Client: This site on cytosine deaminase from Teratosphaeriaceae mixes greasy patches with charges of both signs, spread over helices and loops. How can a nanobody cover the former without leaving the latter stranded from water?

The target: MDDDKFFAIALEEAKKGFQDGGVPIGAVLVSKDGQMLGKGCNKRVQEGSVTKHGEMSALEASSPGTGLPPPATIYKGATMYSTLLPCVMCTGACLLYGIGRVVYGSGADQNLKFDTVKILESYGVETACLSNRESEEMMARWVRENPERYGREPWAEG

The starting nanobody: EVQLVESGGGLVQPGGSLTLSCAASGFDFYVYNMAWYRQAPGKKRELVAGVSMRGSTKYMDSVKGRFTISRDNAKNSVYLQMNSLRAEDTAVYYCAAYLSFYGDSILRYWGQGTLVTVSS

Predicted structure:
């Protein structure tokens, strides 16, 4: 699996989201055989969505949008690439569909409210952090340029 | 490379004072919320005090009125002034930096920790 290639695609999704004024978090879902199943970015700002994280957008894009979704077996052993460590919601989706590997750009906090790396690994999902500075700097730049959309003032766990 | 380097820990008598400092480098300090956490032996790491990028503060109940967090964006530094120290304040104190978005995932960096011991 060429992690650098597919992570670069997740970064491009984050950049597209950024250009639309959105939170710059992107994701790509790749089958066990190396075929891209879907990609997308966080749509919280663009669509007012509380659920359309980058990972969720990538998963939604893997289905045809009409009729029955593809057999769940296409997701078994797949790799989810995300520019940021998945939250507990996206972690649950990865587990539900049998995703075998999660590769993320940043978010190396062992003390998150939900330790999603530990959750993923406890169910046999391989995790890898690329420590990608571009994804980190893009997030920081978005906060600097969009203070009105950066809504949390008090410190919160996780 | 991101670094958070704590200093100012040590041994102090009950009722005493210490100032902890955290020097940050390698990231855009201005946009990050900053915090101090602590971890005593056998306990979970807990938030002690935080200061947002906008300057608002939060304190855990047991330290209100005794501890003051502040930040200096020109020096990329955050401070914890600890007064009226008690034995229960004994812990390793950690500096942290992170972004928070509507309850979404957060980038978080940690320092190495500095030990504060409050003992006679």
């Amino acid at each position: 699996m060429d992690d650098d290639k597919f992570f670069a695609i997740a970064l491009e999704e984050a950049k597209k989201g950024f250009q639309d004024g959105g939170v710059p978090i992107g994701a790509v879902l790749v089958s066990k055989d190396g075929q891209m199943l879907g990609k997308g970015c966080n749509k919280r700002v663009q669509e007012g969505s509380v659920t359309k994280h980058g990972e969720m957008s990538a998963l939604e894009a893997s289905s045809p949008g009409t009729g029955l979704p593809p057999p769940a077996t296409i997701y078994k052993g797949a790799t989810m690439y995300s520019t940021l460590l998945p939250c507990v919601m996206c972690t649950g989706a990865c587990l539900l569909y049998g995703i075998g590997r999660v590769v993320y750009g940043s978010g190396a906090d062992q003390n998150l409210k939900f330790d999603t790396v530990k959750i993923l690994e406890s169910y046999g999902v391989e995790t890898a952090c690329l420590s990608n500075r571009e994804s980190e700097e893009m997030m920081a730049r978005w906060v600097r340029e969009n203070p009105e959309r950066y809504g949390r003032e008090p410190w919160a766990e996780g | 490379e991101v670094q958070l380097v704590e200093s100012g820990g040590g041994l102090v008598q009950p009722g005493g004072s210490l100032t902890l400092s955290c020097a940050a480098s390698g990231f855009d300090f201005y946009v990050y919320n900053m915090a101090w956490y602590r971890q005593a032996p056998g306990k979970k790491r807990e938030l002690v005090a935080g200061v947002s990028m906008r300057g608002s503060t939060k304190y855990m109940d047991s330290v209100k009125g005794r501890f003051t967090i502040s930040r200096d964006n020109a020096k990329n530094s955050v401070y914890l002034q600890m007064n009226s120290l008690r034995a229960e304040d004994t812990a390793v104190y950690y500096c942290a930096a992170y972004l928070s978005f509507y309850g979404d995932s957060i980038l978080r960096y940690w320092g190495q920790g500095t030990l504060v011991t409050v003992s006679s």

Consultant: Variants can suggest how. Every structure and outcome here is a computed prediction, with no laboratory measurement behind it. Each variant is built on and compared with the reference, the best design so far. Edits are always in the binder, and numbering is sequential along each chain, without an antibody scheme.

Client: What does F27M+Y98F do?

Consultant: Predicted binding is reduced. Without its hydroxyl, the CDR3 ring at 98 keeps target W155 and adds P154, while M27 only grazes target E136. Binder F101 loses target V143 and Y150, which may be the cost.

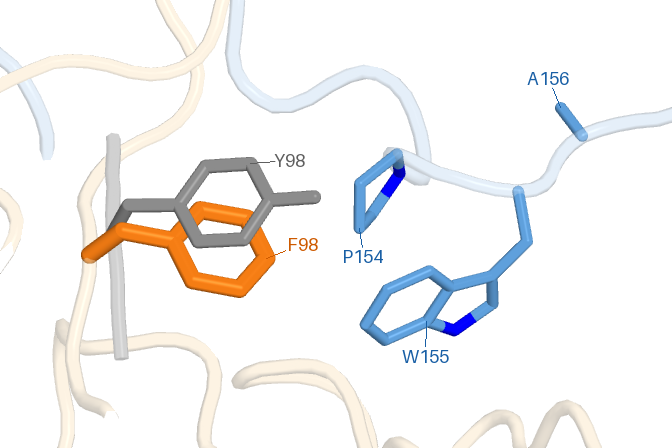
Y98F beside target P154 and W155, with the old side chain gray, the new one orange and target residues blue. Throughout, dashed lines are the polar contacts of just the one model drawn; the discussion ignores those that don't recur across predictions.

Client: And D28Q+M34Y, in CDR1?

Consultant: The predicted effect is strongly negative, and the binder has no reliable placement. Glutamine lacks the charge that pairs D28 with target R144, and tyrosine adds bulk at 34; either could be responsible.

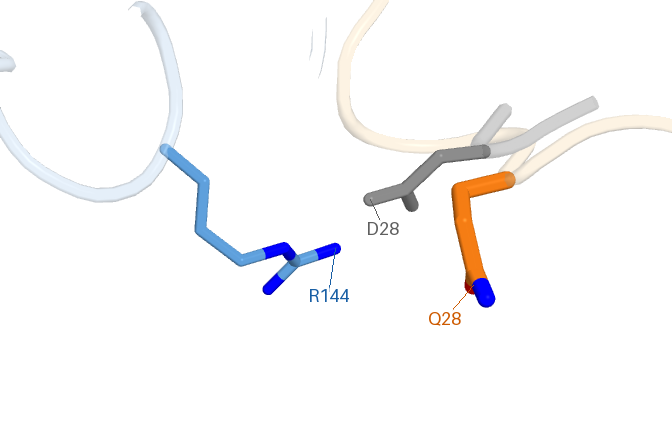
D28Q near target R144, with the variant laid onto the reference pose.

Client: What about G50Y+R108K?

Consultant: Predicted binding is greatly reduced, with no dependable pose. Lysine may not reproduce R108's salt bridge to target D109, or a ring may not fit in glycine's place in CDR2.

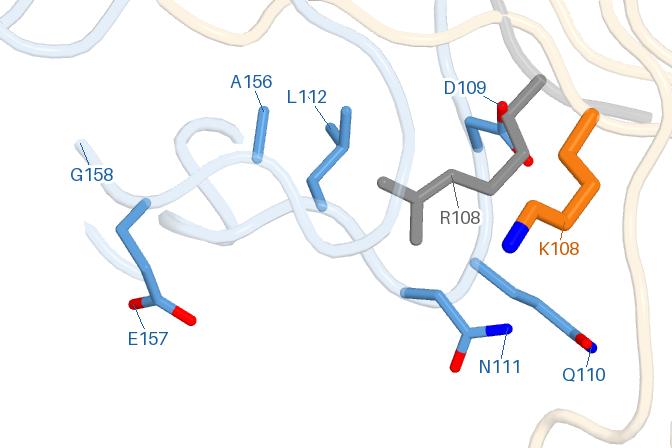
R108K near target D109, N111 and L112.

Client: How does Y30D+R108M fare?

Consultant: Predicted binding is greatly improved, making this the reference. Position 108 trades its salt bridge with target D109 for packing against L84 and E136. D30 only brushes target R144, where tyrosine packed. Binder F101 gains target I25 but loses V143, and binder Y102 gains target V23 and V45. Flexible, uncharged methionine may help CDR3 settle, though neither edit is tested alone.

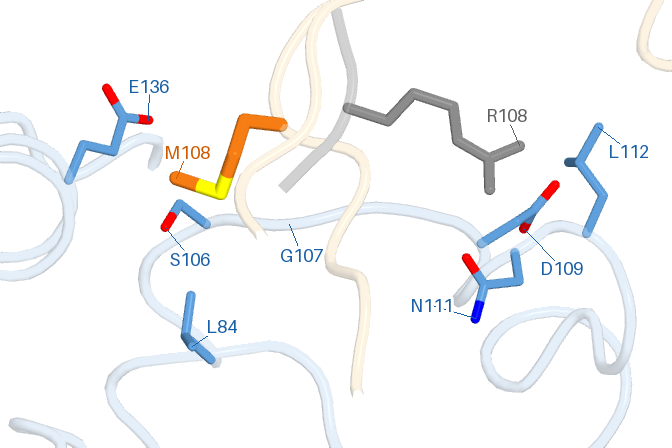
R108M among target L84, D109 and E136.

Client: What happens with D28Y+S100D?

Consultant: There is a large negative predicted effect. Y28 lies against target E137, A140 and R144 but gives up a salt bridge, although binder D30 gains one. Position 100 swaps packing on target P154 for a backbone hydrogen bond to Y150. Its new charge may sit poorly near target E153.

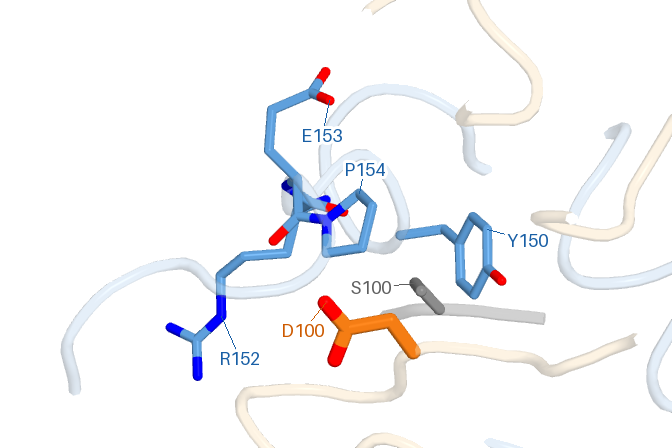
S100D near target Y150, E153 and P154.

Client: And F27I+L99V?

Consultant: Predicted binding is reduced. Position 27 loses only a marginal contact, while 99 moves from target M139 to V143. Valine may be too short to reach across this helix.

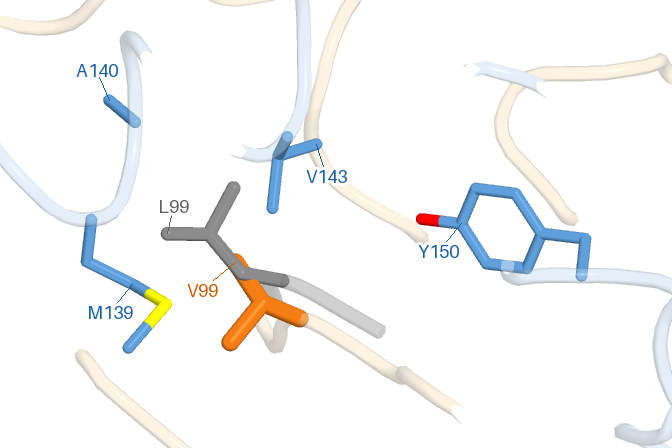
L99V beside target M139 and V143.

Client: What of S56D+S105T?

Consultant: The predicted effect is sharply negative. T105 packs against target N111, but position 56 loses its hydrogen bond to target E153. Serine can donate to that carboxylate, whereas aspartate probably repels it.

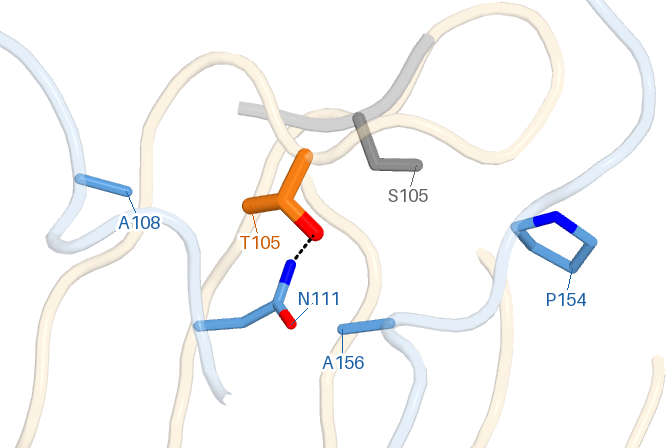
S105T near target N111 and P154.

Client: How about N33M+F101E?

Consultant: Predicted binding is much reduced. Binder F101 contacts a hydrophobic cluster of target V23, I25, M139 and W142; glutamate leaves it for a salt bridge with target R44. Neither that bridge nor M33's broader packing appears to compensate.

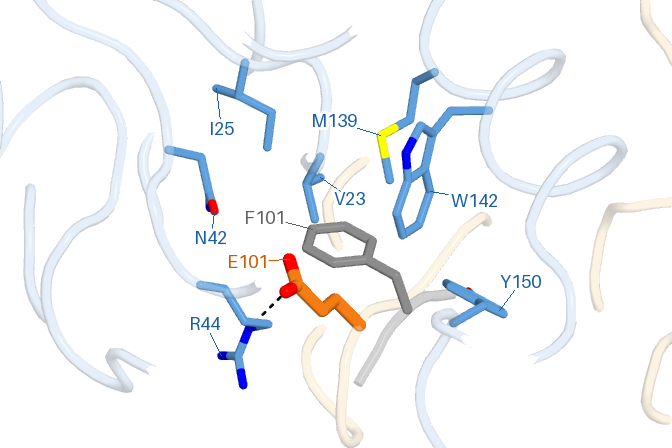
F101E among target V23, I25, R44, M139 and W142.

Client: What comes of S100I+Y102G?

Consultant: The predicted effect is positive, and both edits join the reference. I100 keeps target P154 and adds a backbone hydrogen bond to Y150. Glycine surrenders the tyrosine's extensive contacts, including target V23, R44 and W142. Meanwhile binder D30, V31 and Y32 gain target R144, V143 and A140, respectively. Removing the ring may let CDR1 sit closer, but the edits' contributions cannot be separated.

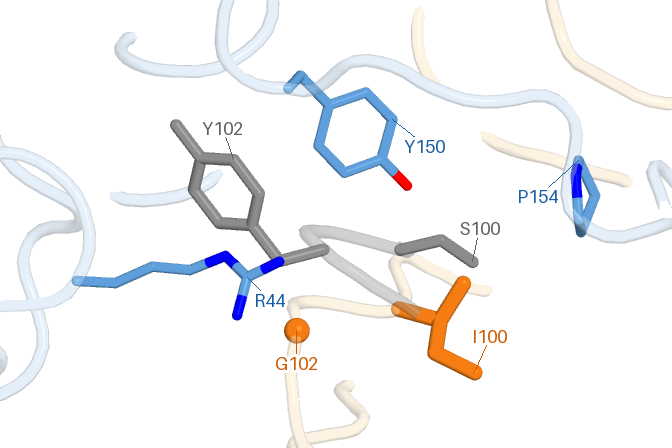
S100I+Y102G near target R44, Y150 and P154, with the old binder laid onto the new pose.

Client: And D30Y+V31D?

Consultant: Predicted binding is severely reduced, leaving no trustworthy pose. The edits remove a charge partner for target R144 and put an acid where valine meets target A140 and V143. Since the starting design accommodates Y30, V31D is the likelier culprit.

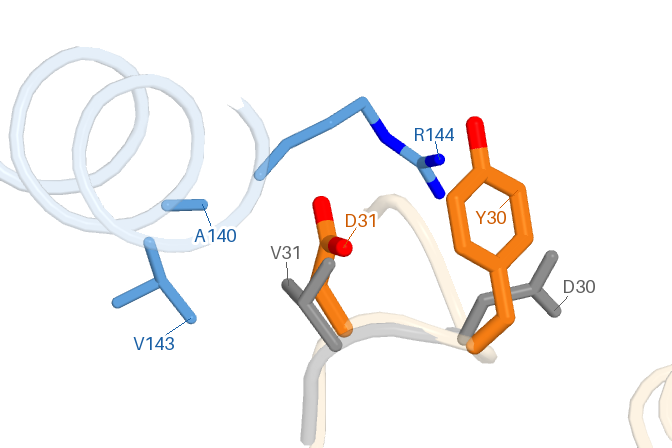
D30Y+V31D near target A140, V143 and R144, with the variant laid onto the reference pose.

Client: What does N33L+R54S do?

Consultant: Its predicted effect is negative. Position 33 shifts from target P154 to W155. Serine loses R54's hydrogen bonds to the target backbone at P147 and G151, presumably for lack of reach.

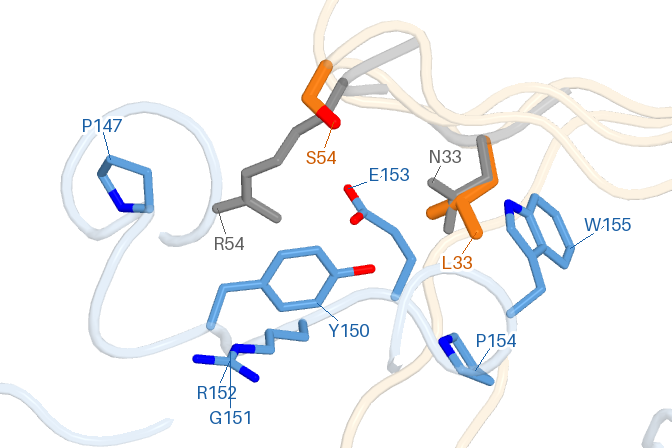
N33L+R54S near target P147, G151, P154 and W155.

Client: How about I100V+L107E?

Consultant: Predicted binding is greatly reduced, and the placement becomes uncertain. Valine trims the side chain against target P154, while glutamate replaces a leucine resting on target E136, plausibly setting acid against acid.

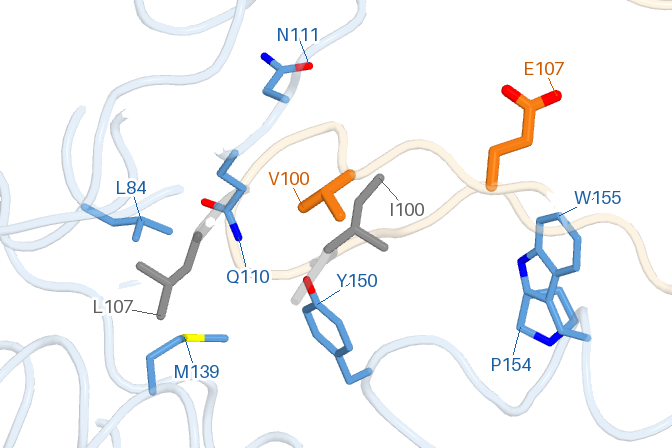
I100V+L107E with target L84, M139, Y150 and P154.

Client: And R54K+D104T?

Consultant: The predicted effect is strongly negative, and the pose shifts. K54 meets target E157 instead of bonding to the backbone, and T104 meets target L85. Positive charge alone may not replace arginine's multiple hydrogen bond donors.

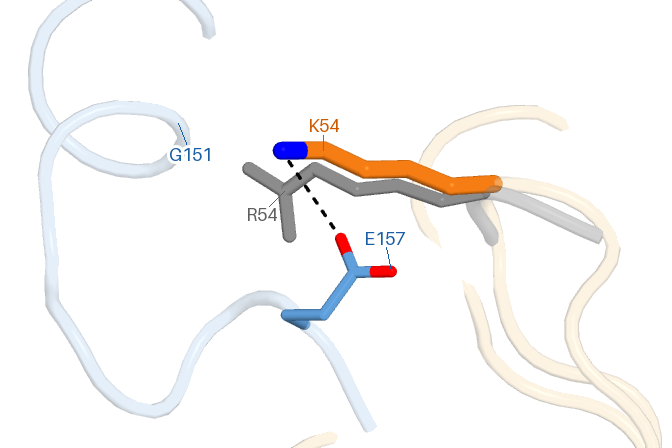
R54K near target G151 and E157, with the old binder laid onto the new pose.

Client: What about F27N+S105T?

Consultant: Predicted binding is much reduced. The binder shifts, its G26 losing target R133 and its L99 losing target M139. Both edited positions have at most faint contacts, which leave the result unexplained.

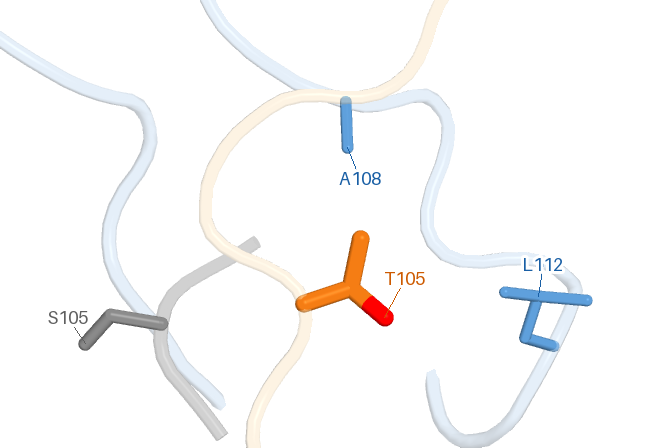
S105T near target A108 and L112, with the old binder laid onto the new pose.

Client: How does F27Q+Y98I compare?

Consultant: The predicted effect is large and negative. I98 packs against target W155 and Q27 grazes target E137, but binder G26 and Y32 lose target R133 and A140. F27 may support CDR1's shape, though it is never edited alone.

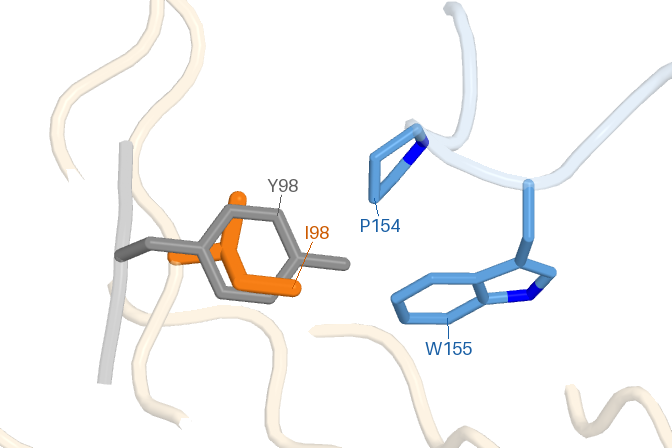
Y98I beside target P154 and W155.

Client: And S52E+F101L?

Consultant: Predicted binding is sharply reduced. Leucine keeps target V23, M139 and Y150 but misses I25, W142 and V143, suggesting that size matters alongside greasiness. E52 loses serine's hydrogen bond to target E153 and brings a like charge near it.

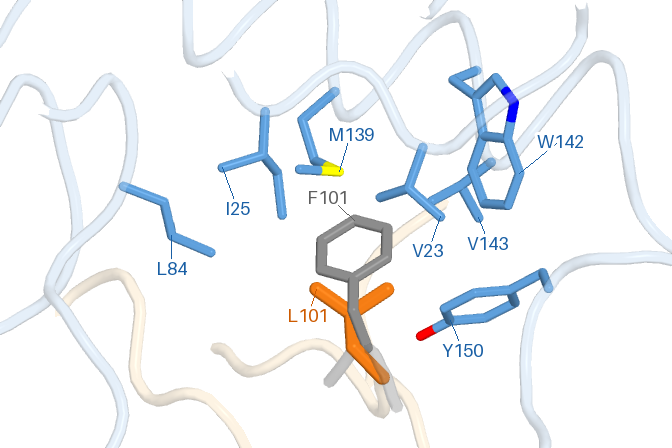
F101L among target V23, I25, M139, W142, V143 and Y150.

Client: What happens with D30N+Y109I?

Consultant: The predicted effect is heavily negative, with no reliable pose. Asparagine lacks the charge for target R144, and isoleucine cannot supply tyrosine's hydrogen bonds to target R133 and E136. Either loss could matter.

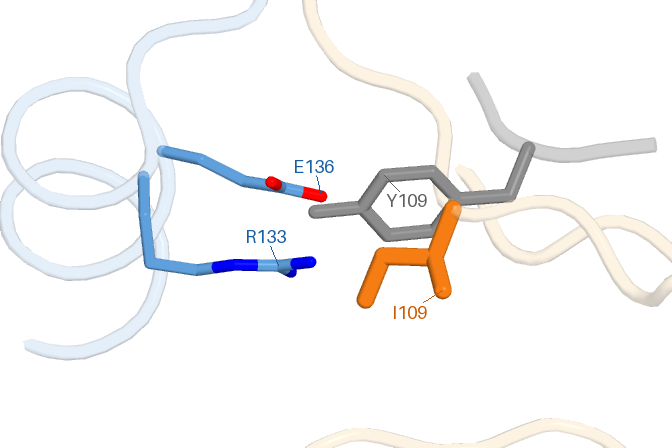
Y109I near target R133 and E136.

Client: Which design is best overall?

Consultant: The one carrying Y30D+S100I+Y102G+R108M, with a confidently modelled interface and predicted binding greatly improved over the start.

Its sequence: EVQLVESGGGLVQPGGSLTLSCAASGFDFDVYNMAWYRQAPGKKRELVAGVSMRGSTKYMDSVKGRFTISRDNAKNSVYLQMNSLRAEDTAVYYCAAYLIFGGDSILMYWGQGTLVTVSS

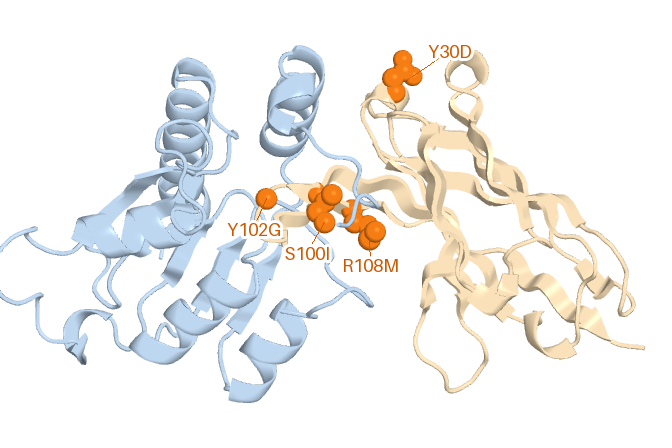
The whole final complex, with the target pale blue, the binder pale orange and side chains that differ from the start as orange spheres.

Client: So what does this target want from a binder?

Consultant: The predictions favor a hydrophobic centre with matched polar edges, though paired edits make each preference an inference. In the centre, they favor a large aromatic at binder 101 for the target cluster around I25, M139 and W142. Around it go aliphatic side chains: binder V31 and L99 on target A140 and V143, binder I100 on target P154, and uncharged binder M108 on target L112. Position 102 needs no bulk alongside I100.

At the edges, they favor binder acids at 28 and 30 for target R144, small hydroxyls at 52 and 56 for target E153, arginine at 54 for the target backbone, and tyrosine at 109 for target R133 and E136. They disfavor acids facing the target's acids or hydrophobic patches, shorter side chains at binder 54, 99 and 101, and treating lightly contacting residues such as binder F27 and S105 as free to change.